Changing an antibody Fv against a bacterial DUF4143 domain-containing protein

Target sequence: MLGHPVAGGSWEGFVIESLIAAAPDGSAANFYRTAAGAEIDLVMTMPGGAIWVYEIKRSLSPKLERGFHHACEDLKPARRTVIYAGTEAYPLSQDIMVMSLREAAQILRGAAQS

Starting heavy chain (HC) and light chain (LC): VH: QVQLQESGPGLVAPSQSLSITCTVSGFSLTSSFVNWVRQPPGKGLEWLGMIAYNGYTAYNSALKSRLSISKDNSKSQVFLKMNSLHTDDTARYYCARGEEIALDYWGQGTTLTVSS VL: DIVLTQSPASLSASVGETVTITCRASGNIDDSLAWYQQKQGKSPQLLVYYADELEDGVPSRFSGSGSGTQYSLKINSLQPDDFGSYYCQHKEGHILTFGGGTKLEIK

Backbone model:
Amino acid sequence: MLGHPVAGGSWEGFVIESLIAAAPDGSAANFYRTAAGAEIDLVMTMPGGAIWVYEIKRSLSPKLERGFHHACEDLKPARRTVIYAGTEAYPLSQDIMVMSLREAAQILRGAAQS
Amino acid sequence: QVQLQESGPGLVAPSQSLSITCTVSGFSLTSSFVNWVRQPPGKGLEWLGMIAYNGYTAYNSALKSRLSISKDNSKSQVFLKMNSLHTDDTARYYCARGEEIALDYWGQGTTLTVSS
Amino acid sequence: DIVLTQSPASLSASVGETVTITCRASGNIDDSLAWYQQKQGKSPQLLVYYADELEDGVPSRFSGSGSGTQYSLKINSLQPDDFGSYYCQHKEGHILTFGGGTKLEIK
């Protein structure tokens, strides 16, 4: 199930709003959640139809969770990113990058200019 | 077709250094993670560290000061180096491919004995 | 800082029996757990990942379950080929942690 992400006064809400603001014109933003426990904090559908997904974590050592794994099997995203509170960008698995909000927003702005 | 194979010195004296080579085939080191795990005789598995496709490394915090992992993508080889060996480092050493949260392919392992 | 505690440390069972081994985490691991089988003299082999997903080629008599801090591996209709050691494993960031293992002996 896709839905509109809820923005608020939380750090998660700030991250989501910042990513949406950085995204190319024509992008669509949703969350994803199923009764079976699959979930993604932010699903960005890029103007060409590619799906970029984001998980938002407070931990400096994020873990790969079952719900995110299942949601990615459902959505088949082109990019998977974990936003955390640290500053270093690093690969967590073959198709998953961990990075700061600043770096993720810069990547989205770069995609907008393409 | 995915294979990993470890090769090492077998017997090393205490205080010396270990160098073990993991040779991989059936996949590329430019798109994969490789982990090192050891198992002392009759004991459980202990994770040592990993190297990601872009060269990023992480290590077991208890052993970090003595460990170094590197690779040569063109030779399909991953290297484990461990300094200041102690008899407690006697174990079977494995390299294994990382996939998501798990290690889906393992080498046969190579035995290191640290003895005078 | 996650510690995995397996129980029992060893057990014996007869062919055809159903056995269950457990893995308890010191904190919530959100189903980020794998199970391995290691036959004597062989390398570990992946059985289960994400708590309940069977690796390709693993017989359906193996199943994983659990959530939060408590996880189990169940082996139905035990076969002679199933003896050996079993390990659970969690990944936190890049750090892998293994449980202490469970030795399964066939009577």

The site on the target spans the S61 to E65 loop, helical residues R66, H69 and H70, strand residue R80, and the stretch from E88 to Q94. Antibody residues are marked HC or LC and numbered sequentially along each chain; unmarked residues belong to the target. All structures and binding effects here are computed, not measured. Each mutant is built from and compared with the working design, the best so far.

The first mutant combines HC changes S to N at position 32, F to N at 33 and E to T at 100 with LC I to L at 29. HC F33 lies across P91 to Q94 and HC E100 forms a salt bridge with R80, while HC S32 grazes Q94 and LC I29 grazes K63. Predicted binding is much weaker, with no reliable placement on the target. Losing the ring or the charge could be responsible.

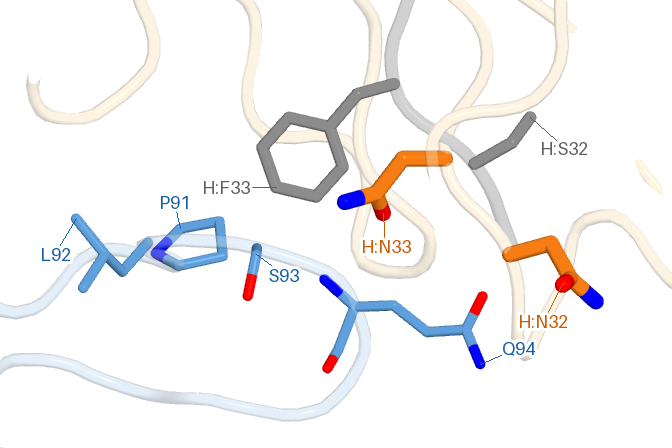
HC F33N and S32N beside P91 to Q94, with old side chains gray, new ones orange and target residues blue. Each close-up shows one of several predicted models, with close polar atoms joined by dashes; only those that persist from model to model count as bonds in the text.

Next comes I to M at HC position 101, where the isoleucine rests against L64. The mutant ranks far worse and cannot be docked with confidence. Both side chains are hydrophobic, so the compact, branched shape of isoleucine probably matters.

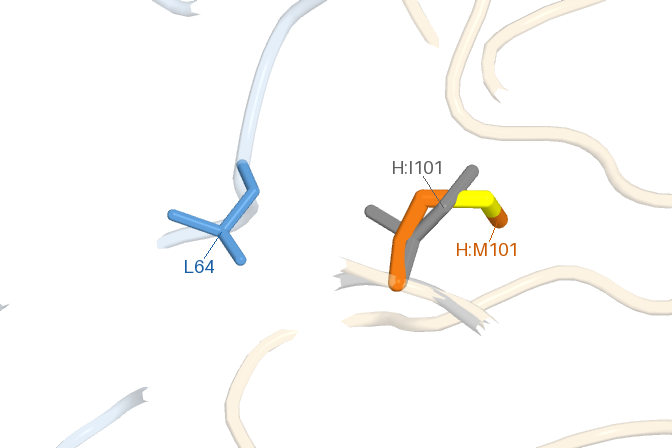
HC I101M near L64, overlaid on the working design's pose.

Another mutant changes HC F to D at 33, E to S at 99 and E to T at 100, plus LC D to E at 31. Besides the ring and the R80 bridge, this involves HC E99, which brushes Q94, and LC D31, which pairs with R66. The predicted effect is strongly negative, and the pose is uncertain. An acid may suit the P91 surface poorly, though no change is isolated.

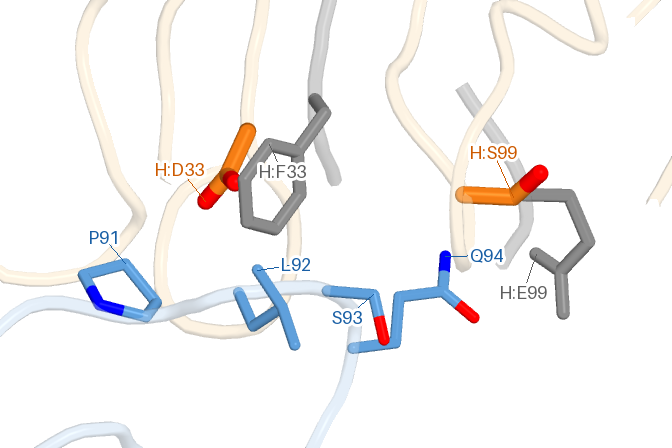
HC F33D and E99S beside P91 to Q94.

At LC position 93, G becomes N. The glycine shares a backbone hydrogen bond with P62. This is predicted to be very damaging, leaving no dependable pose. A polar amide may be hard to accommodate so near P62, Y90 and L92.

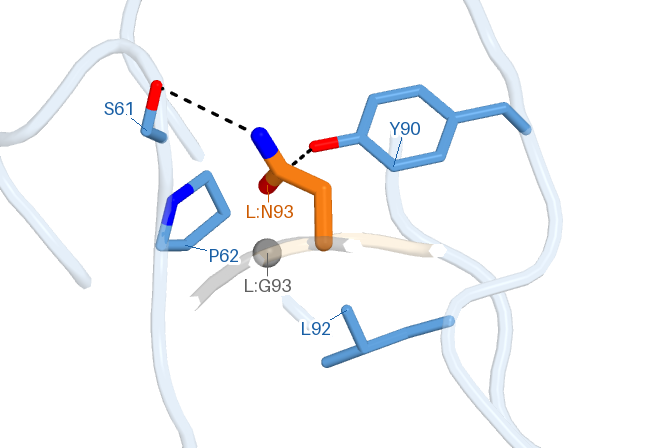
LC G93N among S61, P62, Y90 and L92.

Four HC changes follow: F to L at 33, N to S at 54, E to S at 100 and I to L at 101. The old residues touch P91 to Q94, P91, R80 and L64, respectively. The combination ranks far worse, without a convincing complex. Keeping positions 33 and 101 hydrophobic is not enough in this combination.

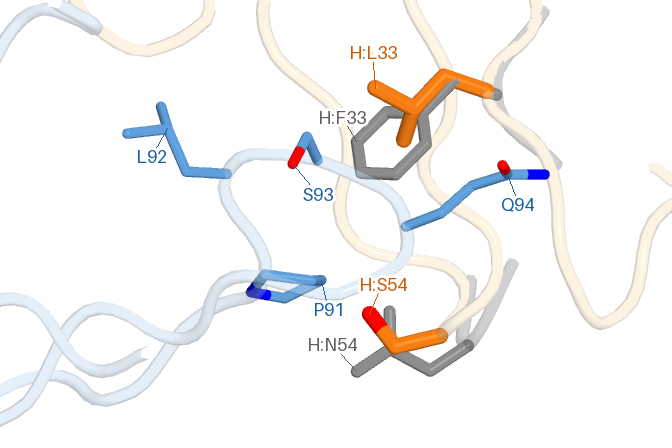
HC F33L and N54S near P91 to Q94, overlaid on the working design's pose.

HC F to Y at 33 is then joined by LC E to Q at 53, E to Q at 92 and G to N at 93. LC E53 hydrogen bonds to H69 and H70, and LC E92 forms a salt bridge with K63. Predicted binding is far weaker, and the placement is unresolved. LC N93 does this alone, so little can be learned about the other three.

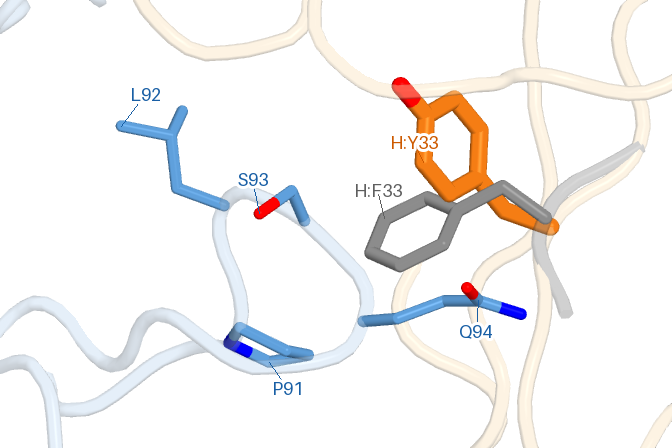
HC F33Y near P91 to Q94, overlaid on the working design's pose.

The next set is HC S to A at 31 and N to D at 54, with LC E to L at 92 and G to F at 93. HC S31 makes a backbone hydrogen bond to Q94; the others contact P91, K63 and P62, respectively. The set is predicted to weaken binding greatly and yields no trustworthy pose. Trading the K63 bridge for added bulk is one possible cause.

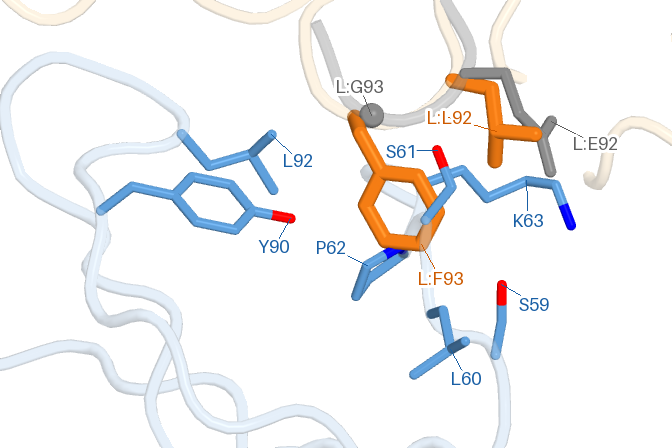
LC G93F and E92L near S59 to K63, Y90 and L92, overlaid on the working design's pose.

LC position 53 now changes alone, from E to H. The glutamate bonds to H69 and H70 but sits near the like-charged E73. The mutant ranks far worse, with no settled pose. The acid's hydrogen bonds, and perhaps its attraction to nearby R66, seem to outweigh any repulsion.

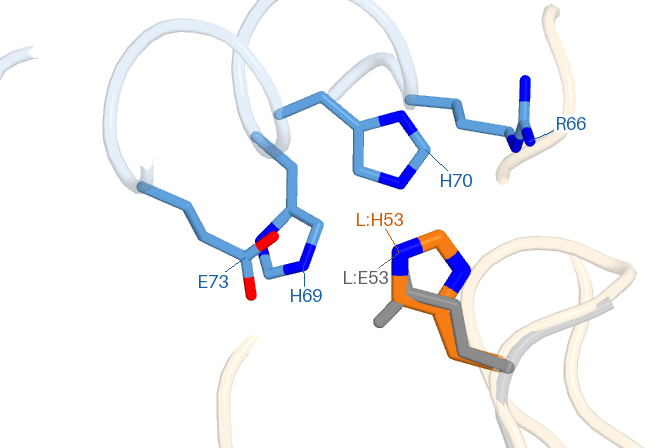
LC E53H near R66, H69, H70 and E73, overlaid on the working design's pose.

HC F to I at 33 and E to I at 100 are combined with LC G to A at 93 and H to N at 94. Alongside the familiar contacts of the first three, LC H94 leans on Y90 and hydrogen bonds to the P91 backbone. The changes are predicted to be tolerated, ranking about the same. HC I33 retains only S93. HC I100 gives up R80 but meets L64 and H69 and makes a backbone hydrogen bond to S93, while HC I101 loses L64. LC A93 makes only glancing contacts, and LC N94 keeps the P91 bond. Gains may offset losses, so neither the HC ring nor the R80 bridge looks indispensable. The working design stays.

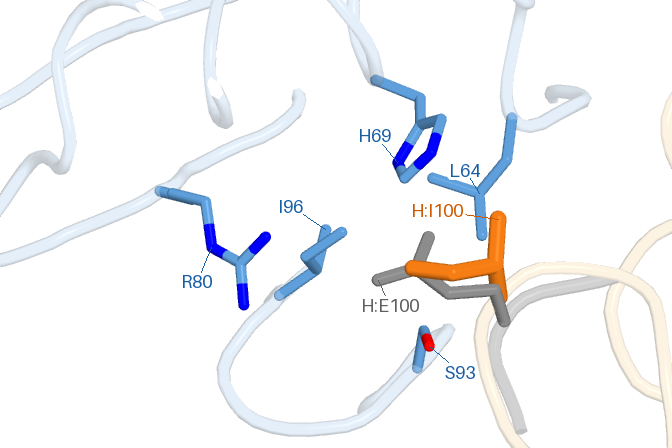
HC E100I among L64, H69, R80, S93 and I96.

At HC position 99, E becomes Q, neutralizing a residue that only skims Q94. Predicted binding is essentially unchanged, and the change is not kept. Glutamine skims Q94 too, suggesting that this peripheral charge contributes little.

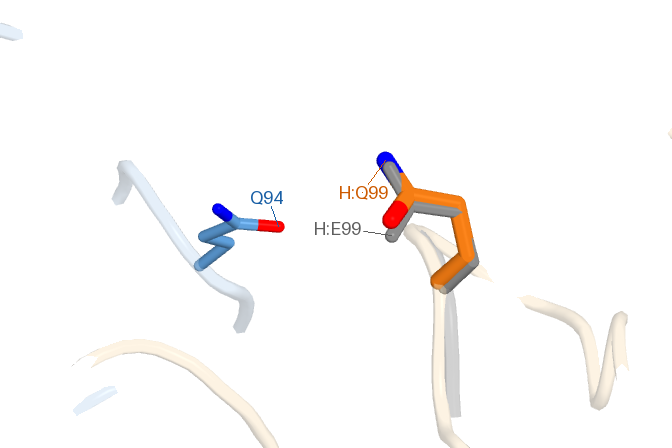
HC E99Q beside Q94.

Another HC set changes F to Y at 33, A to D at 52, Y to F at 56 and I to S at 101. HC F33 and, lightly, HC A52 touch P91; HC Y56 contacts E88 and Y90, and HC I101 contacts L64. The predicted effect is sharply negative, with no credible pose. Polar groups facing P91 and L64 may be the cost.

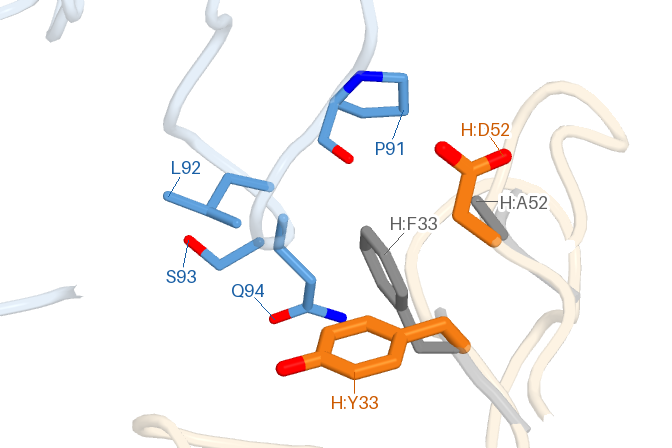
HC F33Y and A52D near P91 to Q94, overlaid on the working design's pose.

H to N at LC position 94 is tested alone, replacing the ring that touches Y90 and bonds to the P91 backbone. It is predicted to be advantageous, and this mutant becomes the working design. Asparagine keeps the bond without the Y90 contact. Elsewhere, LC D30 settles against K63, while HC F33 loses Q94 and HC Y56 loses E88. A smaller hydrogen-bonding group may fit more easily, but the contacts do not clearly explain the gain.

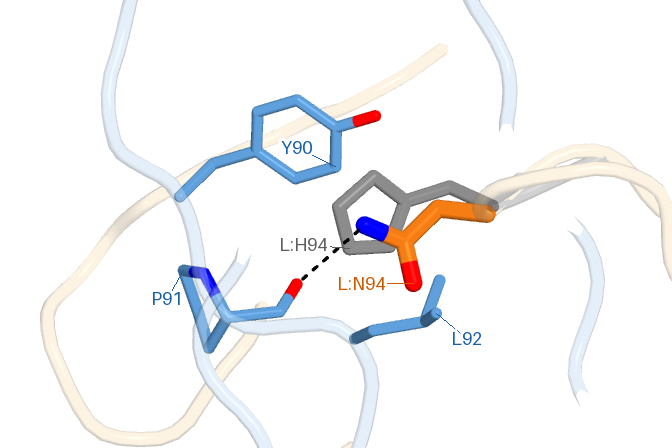
LC H94N beside Y90, P91 and L92.

On this background, HC Y to K at 56 accompanies LC D to E at 30, S to N at 32 and E to K at 53. HC Y56 now covers Y90 and P91, LC D30 pairs with K63, LC S32 bonds to the L64 backbone, and LC E53 bonds to H70. The mutant ranks far worse and has no reliable pose. A lysine near R66 is a plausible liability, though all four changes are suspects.

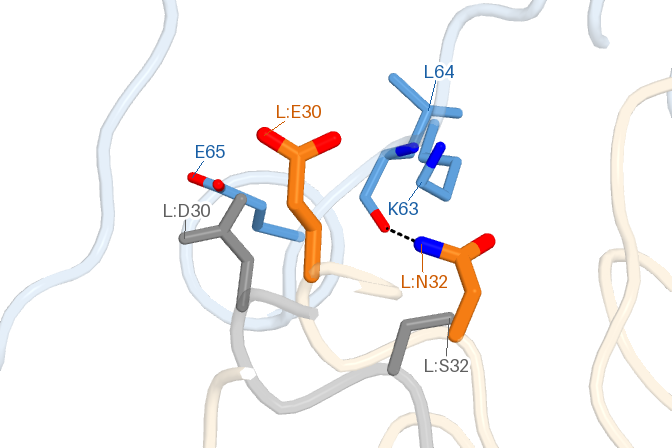
LC D30E and S32N beside K63, L64 and E65.

G to F at LC position 93 replaces the glycine that bonds to P62. Predicted binding is weaker, so the glycine stays. The ring reaches S61 and Y90, but the backbone bond disappears, suggesting that its bulk pushes the loop out of position.

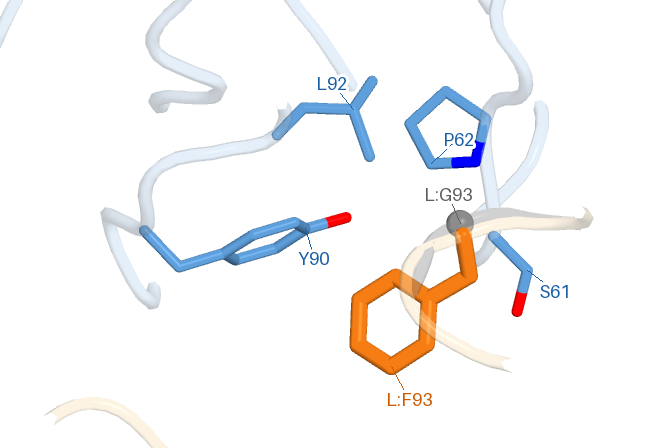
LC G93F among S61, P62, Y90 and L92.

Four LC changes come next: I to L at 29, S to V at 32, G to A at 93 and L to I at 96. LC I29 grazes K63, LC S32 and G93 bond to the backbones of L64 and P62, and LC L96 has no lasting target contact. Together they are predicted to strengthen binding, and all are kept. LC V32 lies against K63, while LC A93 touches S61 and Y90 and preserves the P62 bond. LC L29 and I96 remain peripheral. LC Y50 gains a bond to the L64 backbone, and HC E100 reaches L64 and H69. Small nonpolar groups may tighten the fit, but no single change can take the credit.

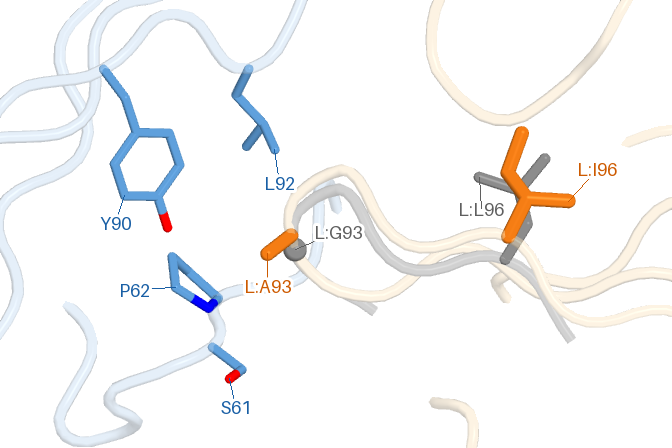
LC G93A and L96I, with S61, P62, Y90 and L92.

This mutant is the best overall, carrying LC L29, V32, A93, N94 and I96 with an unchanged HC. It ranks far better than the start, and its predicted interface is moderately confident.

Final sequences: VH: QVQLQESGPGLVAPSQSLSITCTVSGFSLTSSFVNWVRQPPGKGLEWLGMIAYNGYTAYNSALKSRLSISKDNSKSQVFLKMNSLHTDDTARYYCARGEEIALDYWGQGTTLTVSS VL: DIVLTQSPASLSASVGETVTITCRASGNLDDVLAWYQQKQGKSPQLLVYYADELEDGVPSRFSGSGSGTQYSLKINSLQPDDFGSYYCQHKEANIITFGGGTKLEIK

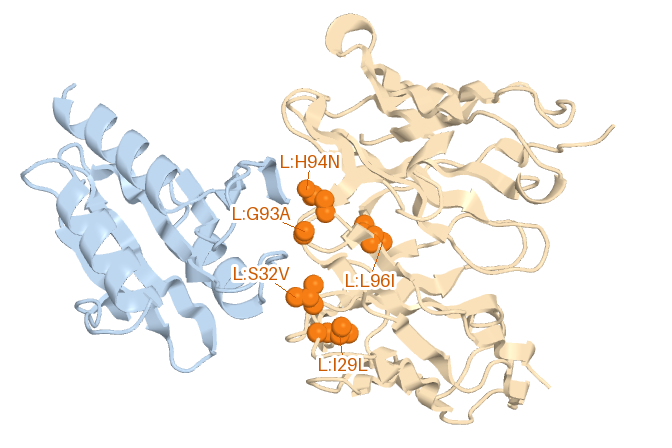
The final complex, with the target pale blue, the antibody pale orange and changed side chains as orange spheres.

For this target, the predictions favor acids at LC 30 and 92 facing K63, and at LC 31, 52 and 53 facing R66, with LC Y50 lying along L64 to H69. They favor isoleucine at HC 101 against L64 and retain aromatics at HC 33, 53 and 56 around P91. HC E100 pairs with R80, although isoleucine there is tolerated in one combination. LC 93 is best kept small, preserving its backbone bond to P62, and LC 94 favors asparagine bonded to the P91 backbone. Valine at LC 32 suits K63 within the final set. The clearest things to avoid are methionine at HC 101, histidine at LC 53, and asparagine or phenylalanine at LC 93.